Side-chain changes in a nanobody designed against endoribonuclease L-PSP

The target was a bacterial endoribonuclease L-PSP. The site was a group of surface loops offering both nonpolar side chains and exposed backbone.

Target sequence: MMSEPILINSTSGLPPAGHYSHAVCAGGMIYLSGQLPVTPLGVALSNQPFDIQVKQVFTNIEGILADCHCTVNSLVQVRVYLCDIALWSHFNALYADWLGSHKPARCIVPVPVLHHDLALEIEVVALLPA

Starting nanobody sequence: EVQLVESGGGVVQPGGSLRLSCAASGFILSENLMYWYRQAAGIERELIASIHTDGIGHYVDSVKGRFTISRDNSENTMYLQMNSLRAEDTGLYYCAKLRDPRVPWVIPGNLDQLVWGQGTLVTVSS

This is the structural model for those sequences.
């Protein structure tokens, strides 16, 4: 008997703004929807500095992972969508501070525009704890 | 056709309580991200609380623990319970919703995104 995917919506942040879940658990893995720099109050940080937007995305990811009983040490794959590739080195510094010694698989993809002219979006996959 | 009508404002002493109401018509309140803003004299409107479709409220630090946002879906009405009121809480209080259903979040300072009520005045003075 195959187990079905478990759909998870975090209560620490906004409900999904469309036809998706915050996370889906399947096959021992947790798949997070892309996270944008939007606060739990429903405020898009479009007019805020890059550092502030990046840190909000990190906080949003941590909130969903915590609801799944995970930490950033559970991350196996990180995909970063960046509107300005010139910020690649700046992002790397913030990212390294965030993950410390943990180095999941990663890509950074330049994109022309994100919703509300936000600077970045990050989607992640994590390993569900035993 | 979409209308928001605030009520419940008044004059209260410091430490007192008020409950504001926001009666909605022309849309289903519980299917929308709803906001409370306030405006002190000479200052721009500031977001103070929001309630999402899941019924969970969120607050800025200055009101957290003192204010509670809630709603009554049968009355299509949102509330703001304000306790431990302070002089700096004095102002005109507005409820608001996003005008365009395709837009999921507010951008700070972009007041044109929102449909507003007329506001209700809260005065905290001794």
């Amino acid at each position: 008997m195959m187990s079905e995917p478990i759909l998870i919506n975090s209560t620490s942040g906004l409900p999904p703004a469309g036809h998706y879940s915050h996370a889906v658990c399947a096959g021992g893995m947790i798949y997070l929807s892309g996270q944008l720099p939007v606060t739990p109050l429903g405020v898009a940080l479009s007019n805020q500095p890059f550092d502030i937007q990046v840190k909000q995305v990190f906080t949003n990811i941590e909130g969903i992972l915590a609801d799944c009983h995970c930490t950033v040490n559970s991350l196996v794959q990180v995909r970063v969508y960046l509107c300005d590739i010139a910020l690649w080195s700046h992002f790397n510094a913030l990212y390294a501070d965030w993950l410390g010694s943990h180095k999941p698989a990663r890509c950074i993809v330049p994109v022309p525009v994100l919703h509300h002219d936000l600077a970045l979006e990050i989607e992640v996959v994590a390993l569900l704890p035993a | 056709e979409v209308q928001l009508v605030e009520s419940g404002g008044g004059v209260v002493q410091p430490g007192g309580s008020l409950r504001l109401s926001c009666a909605a018509s022309g849309f289903i309140l519980s299917e929308n991200l709803m906001y409370w803003y306030r405006q002190a004299a000479g200052i721009e409107r500031e977001l103070i609380a929001s309630i999402h479709t899941d019924g969970i409220g969120h607050y800025v630090d200055s009101v957290k623990g003192r204010f509670t946002i809630s709603r009554d879906n049968s009355e299509n009405t949102m509330y703001l319970q304000m306790n431990s009121l302070r002089a700096e809480d004095t102002g005109l209080y507005y409820c608001a919703k996003l005008r365009d259903p395709r837009v999921p979040w507010v951008i700070p300072g972009n007041l044109d995104q929102l449909v507003w009520g007329q506001g209700t005045l809260v005065t905290v003075s001794s």

Binding was never measured, and all structures and outcomes here are computed predictions. Numbering is sequential along each chain, not by an antibody scheme.

In the starting design, the first template, the binder's CDR2 lay against target Thr11, Leu14, Pro15, Pro40 and Leu41. Its CDR3 set Trp105 among largely nonpolar target residues and paired its backbone with target Gly42 and Ala44. Each step was made on, and compared with, the template, meaning the best design so far. All changes were to the binder.

The first step combined Pro104→His and Val106→Ser in CDR3, and the variant was predicted to bind much more weakly. Pro104 had rested on target Ala17, while Val106 had covered target Val43 and made the backbone pairing. The variant could not be placed reliably, so lost nonpolar contact beside those hydrogen bonds is only a possible cause.

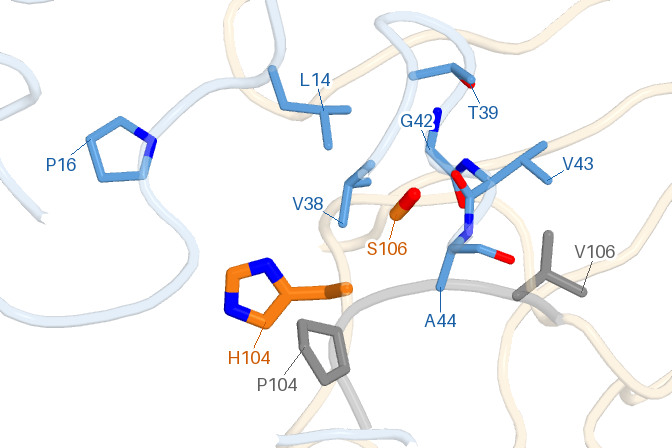
Pro104→His and Val106→Ser overlaid on the template's pose, with old side chains gray, new ones orange and target residues, including Gly42, Val43 and Ala44, blue. The close-ups each come from a single predicted structure, whose polar contacts are dashed; the discussion ignores those that don't recur across predictions.

Asp54→Tyr in CDR2 with Trp105→Met in CDR3 was expected to give a weaker binder. Asp54 had touched target Pro15, and Trp105 had reached target Leu14, Ala17, Leu36, Val38, Gly42 and His116. No dependable complex emerged. A slender, flexible methionine may be unable to fill the space of the broad indole ring.

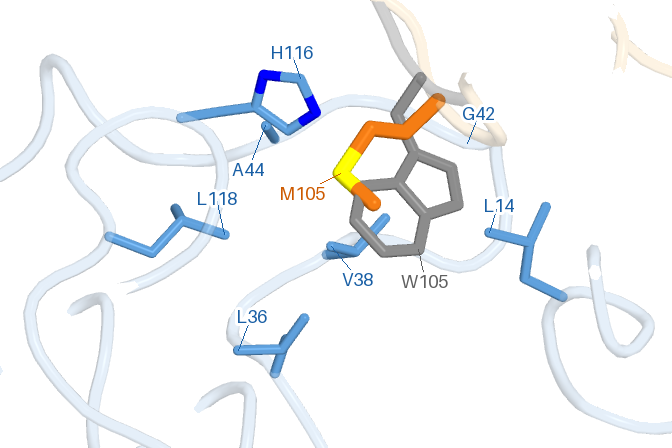
Trp105→Met among target Leu14, Leu36, Val38 and His116.

With Val103→Lys and Pro108→Ile in CDR3, the nanobody was far less likely to bind, by the model. Val103 had only grazed target His116, and Pro108 had leaned on target Val43. The variant's position was uncertain, and the effect of the added charge could not be separated from that of the bulkier residue at 108.

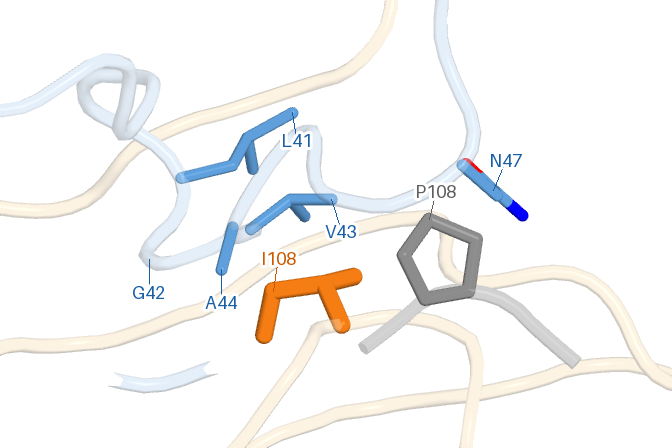
Pro108→Ile overlaid on the template's pose, near target Val43, Ala44 and Asn47.

Two CDR2 changes, His52→Trp and Tyr59→Ile, were together expected to hurt. Trp52 kept the histidine's contacts with target Leu14 and Pro15 and its hydrogen bond to the target Pro40 backbone, and it also reached target Leu41 and Gly42. Residue 59 remained at the fringe of target Leu41. These broader contacts did not explain the decline.

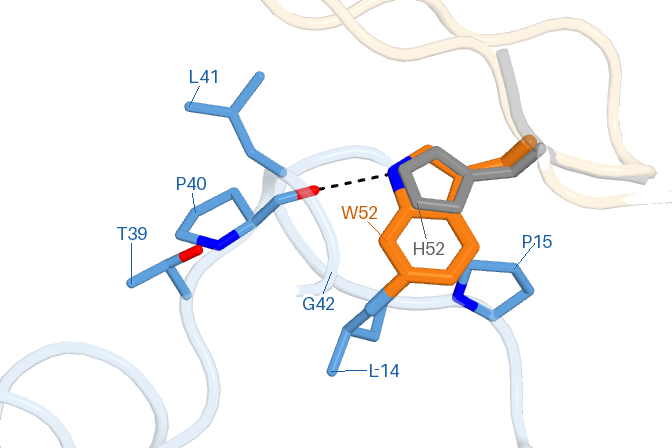
His52→Trp beside target Leu14, Pro15, Pro40 and Leu41.

Pairing Val106→Trp with Pro108→Ile in CDR3 was expected to produce a much weaker binder. Both original residues had lain against target Val43, and the model found no convincing arrangement for their replacements. Extra bulk may have obstructed the close approach that backbone pairing requires, although neither change was tested alone.

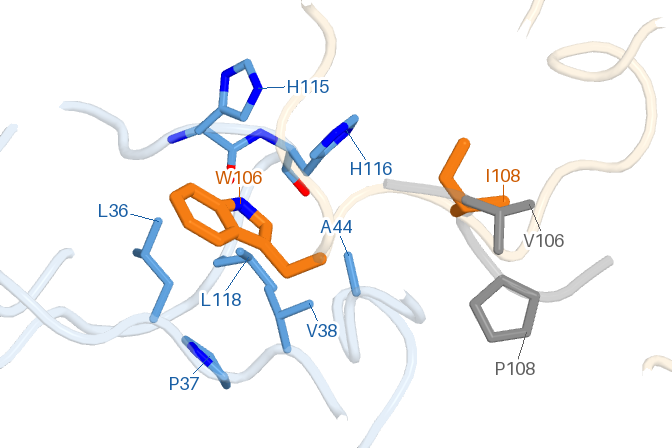
Val106→Trp and Pro108→Ile overlaid on the template's pose, near target Leu36, Val38, Ala44 and His116.

After Ser50→Lys in CDR2 and Pro104→Gln in CDR3, predicted binding was far weaker. Ser50 had sat against target Leu41 and hydrogen-bonded to its backbone, and Pro104 had met target Ala17. The new contacts could not be assigned, but a long, charged lysine would plausibly struggle to reproduce serine's short-range bond.

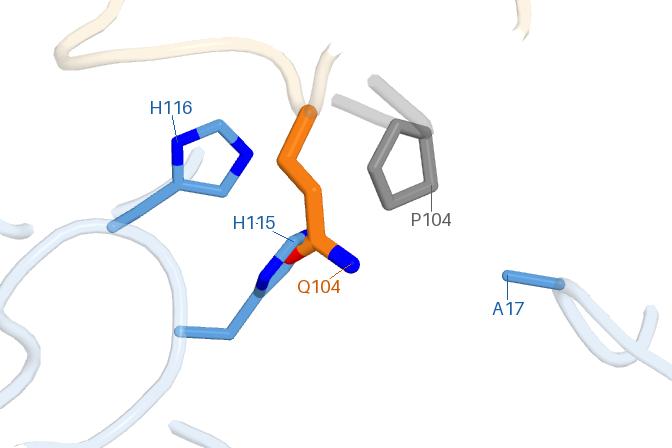
Pro104→Gln overlaid on the template's pose, near target Ala17, His115 and His116.

Ile56→Tyr in CDR2 and Ile107→Tyr in CDR3 made the design much less likely to bind, by the model. The isoleucines had contacted target Thr11 and His116, respectively. Without a trustworthy structure for the variant, it was unclear whether either larger aromatic ring had room.

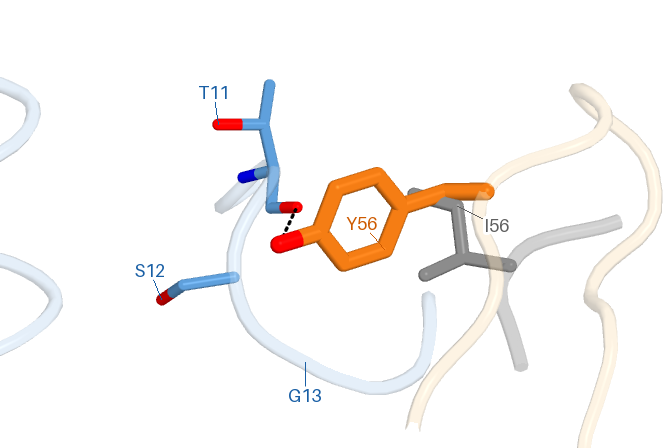
Ile56→Tyr beside target Thr11, Ser12 and Gly13.

Val106→Leu with Ile107→Tyr, both in CDR3, was predicted to bind about as well as the template, which was retained. Leu106 preserved the backbone pairing and the contact with target Val43. Tyr107 stayed on target His116 and added a hydrogen bond to target Asp117, while binder Pro108 shifted from target Val43 to Ala44 and Asn47. Tolerance of Tyr107 here suggested that Ile56→Tyr had been the liability in the preceding step.

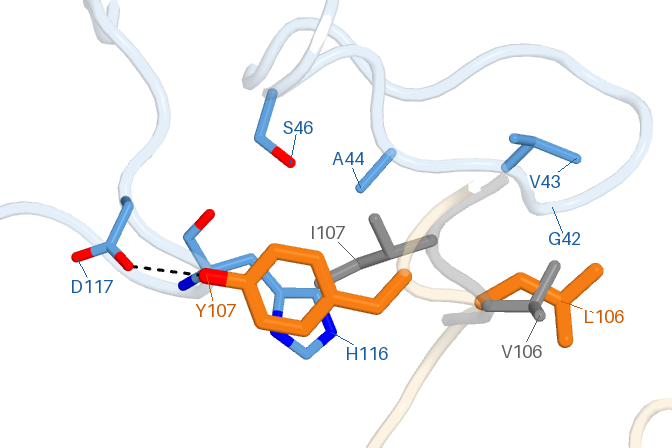
Val106→Leu and Ile107→Tyr with target Val43, Ala44, His116 and Asp117.

In CDR2, His52→Ile and Tyr59→Trp were expected to hurt severely. His52 had bridged target Leu14 and Pro15 and the backbone of target Pro40, whereas Tyr59 had hardly reached the target. Isoleucine has neither a flat ring nor a side-chain hydrogen-bonding group, which may have mattered, but the modelled complex was too uncertain to confirm this.

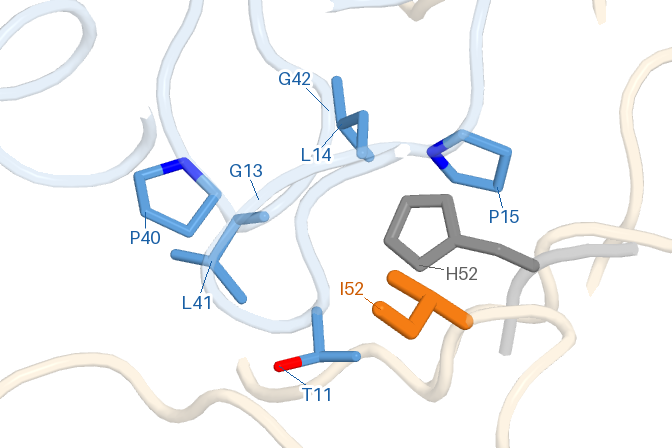
His52→Ile near target Leu14, Pro15 and Pro40.

The variant with Thr53→Ser in CDR2 and Arg102→Asn in CDR3 was predicted to bind more tightly, and it became the template. Ser53, like the threonine, only brushed target Pro15. Arg102 had made no lasting contact, and Asn102 just reached target His115. Target Leu14 was now met by binder Leu33 in place of Trp105. The changed residues' faint contacts did not explain the gain, which may have been indirect.

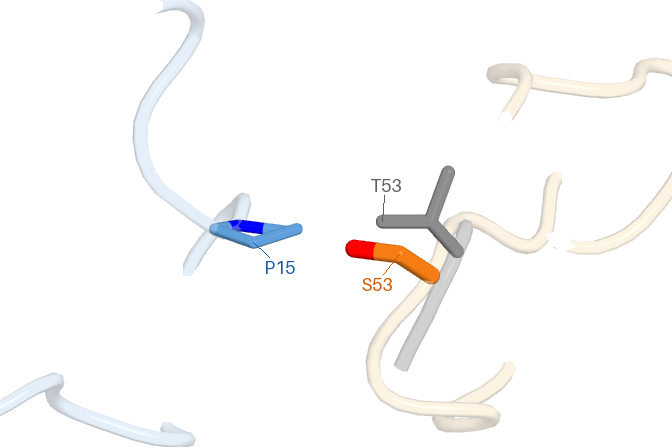
Thr53→Ser beside target Pro15.

On this template, Asp54→Tyr in CDR2 and Pro104→His in CDR3 left predicted binding about the same and were not kept. Tyr54 remained on target Pro15. His104 retained the contact with target Ala17 and replaced proline's packing against target His116 with a backbone hydrogen bond. Binder His52 also bonded to the target Gly13 backbone, and binder Ile107 reached target Ser46. This tolerance pointed to Val106→Ser and Trp105→Met as the damaging changes in the first two steps, though the template differed.

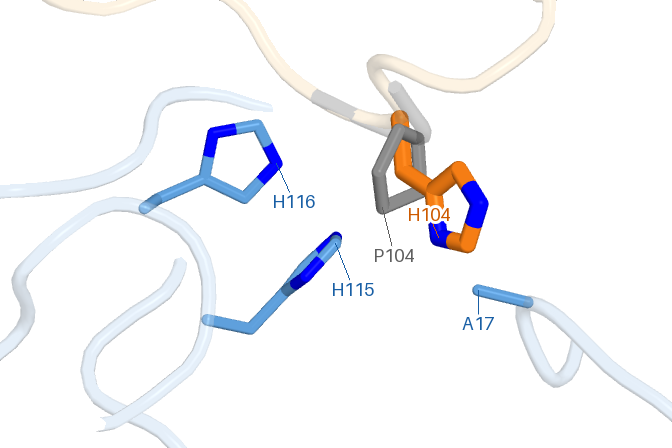
Pro104→His with target Ala17, His115 and His116.

Ser50→Thr and Tyr59→Trp in CDR2 were expected to make a weaker binder. Thr50 still touched target Leu41 but lacked serine's hydrogen bond to its backbone, and Trp59 was as peripheral as the tyrosine. Threonine's extra methyl group may have turned the hydroxyl away from its partner.

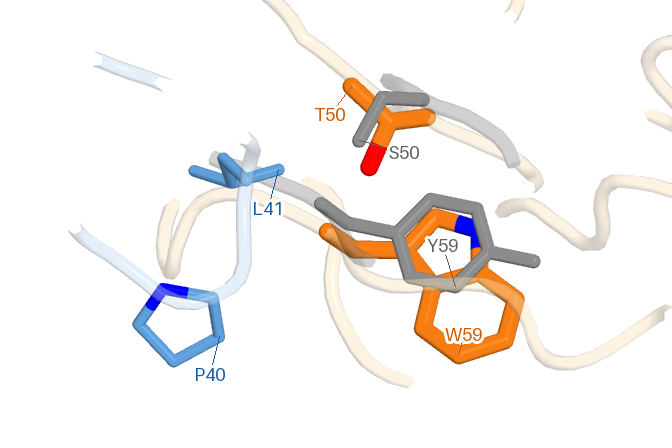
Ser50→Thr and Tyr59→Trp near target Pro40 and Leu41.

With Ser53→Leu and Tyr59→Gly, also in CDR2, the design was predicted to bind more weakly. Leu53 lost serine's light touch on target Pro15, while residue 59 still skimmed target Leu41. Binder Leu33 left target Leu14, although binder His52 regained its bond to the target Pro40 backbone. The lost packing or glycine's flexibility could have contributed.

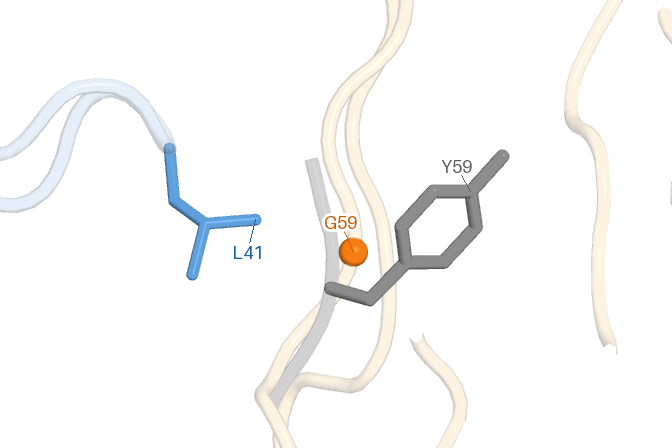
Tyr59→Gly beside target Leu41.

The CDR3 changes Ile107→Val and Leu111→Asp were expected to help, and both entered the template. Val107 held the contact with target His116 using a smaller side chain, and neither residue at 111 engaged the target steadily. Aspartate might suit a solvent-facing position better than leucine, but the contacts offered no explanation.

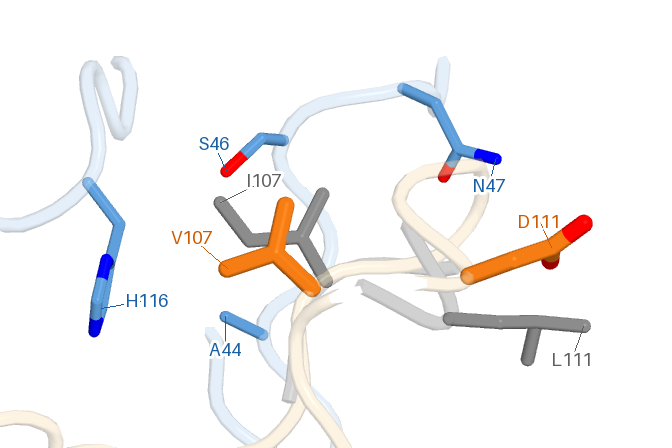
Ile107→Val and Leu111→Asp with target Ala44, Ser46, Asn47 and His116.

His58→Thr in CDR2 together with Val107→Asn in CDR3 left the nanobody far less likely to bind, by the model. His58 had spanned target Gly13, Pro40 and Leu41, and Val107 had rested against target His116. No reliable placement was obtained. Threonine may have been too short to bridge those loops, or asparagine too polar to replace valine.

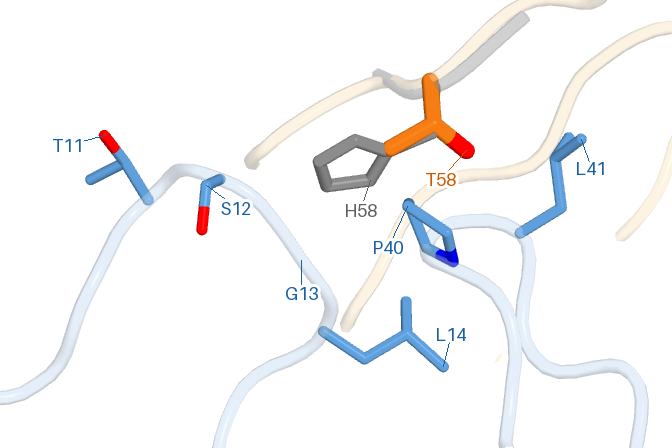
His58→Thr overlaid on the template's pose, near target Gly13, Pro40 and Leu41.

For Leu33→Tyr in CDR1 and Tyr59→Phe in CDR2, the prediction was weaker binding. Tyr33 kept leucine's contact with target Leu14, reached target Ala17 and hydrogen-bonded to the target Pro15 backbone, while residue 59 stayed marginal. However, binder Tyr35 lost its bond to the target Gly42 backbone, a loss that may have outweighed the additions.

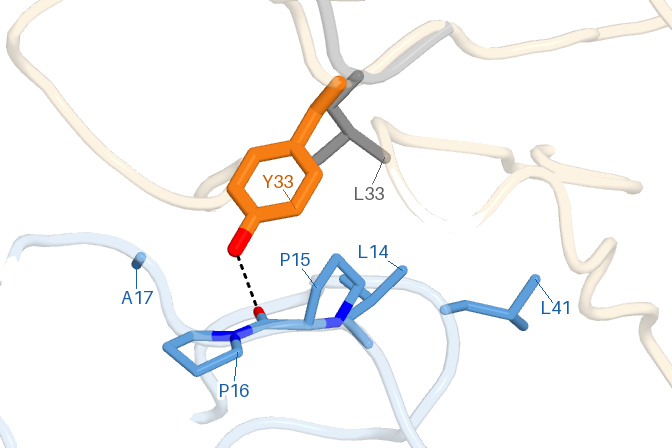
Leu33→Tyr beside target Leu14, Pro15 and Ala17.

Ser53→Arg in CDR2 with Pro108→Val in CDR3 was expected to give a stronger binder, and both were kept. Where serine had scarcely met target Pro15, Arg53 lay against it and hydrogen-bonded to the target Pro16 backbone. Pro108 had contacted target Val43 and Asn47; Val108 met target Val43, Leu45 and Gln48 and formed a backbone-to-backbone hydrogen bond with target Ala44. Valine supplies the backbone NH that proline lacks. So does isoleucine, whose earlier results may have reflected its greater size or the accompanying changes. The gain could not be assigned to either position alone.

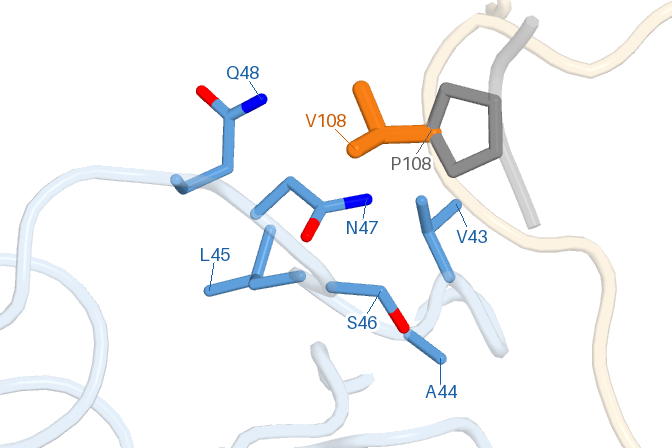
Pro108→Val with target Val43, Ala44, Leu45 and Gln48.

This variant was the best overall, differing from the start by Thr53→Arg, Arg102→Asn, Ile107→Val, Pro108→Val and Leu111→Asp. It was predicted to bind much more tightly than the starting design, and its interface was modelled with confidence.

Final sequence: EVQLVESGGGVVQPGGSLRLSCAASGFILSENLMYWYRQAAGIERELIASIHRDGIGHYVDSVKGRFTISRDNSENTMYLQMNSLRAEDTGLYYCAKLRDPNVPWVVVGNDDQLVWGQGTLVTVSS

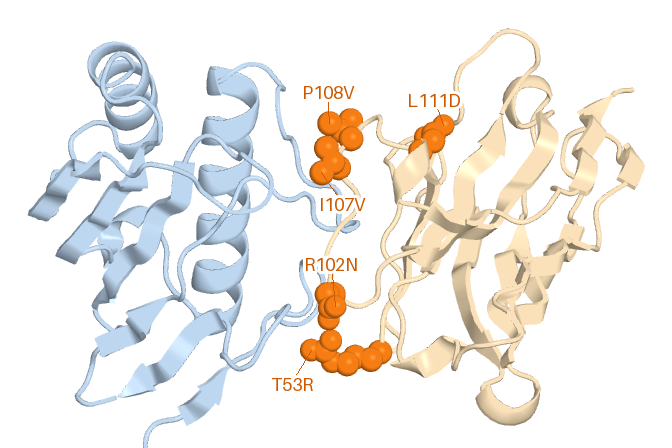
The final complex, with the target pale blue, the binder pale orange and side chains that differ from the start as orange spheres.

Against this target, the predictions favored hydrogen bonds to exposed loop backbone, surrounded by closely fitted packing. In the binder's CDR3, that meant a large aromatic Trp105 against target Ala17, Leu36, Val38 and His116, followed by modest nonpolar residues. Valines served at 106 to 108, with 106 and 108 pairing to the target backbone between Gly42 and Ala44; Leu106 with Tyr107 was also tolerated. In the binder's CDR1 and CDR2, the predictions favored Leu33 on target Leu14, Tyr35 and a small Ser50 bonded to target Gly42 and Leu41, histidine rings at 52 and 58, Ile56 on target Thr11, and a long, polar Arg53 reaching target Pro15 and Pro16.

Because changes came in pairs, the cautions are tentative. The predictions disfavored binders with methionine at 105, serine or tryptophan at 106, asparagine at 107 or isoleucine at 108, along with the replacements tried at 33, 50, 52, 56 and 58. Every variant that replaced Tyr59 was also expected to be weaker, despite that residue's slight contact. Larger side chains that added contacts did not by themselves ensure tighter predicted binding.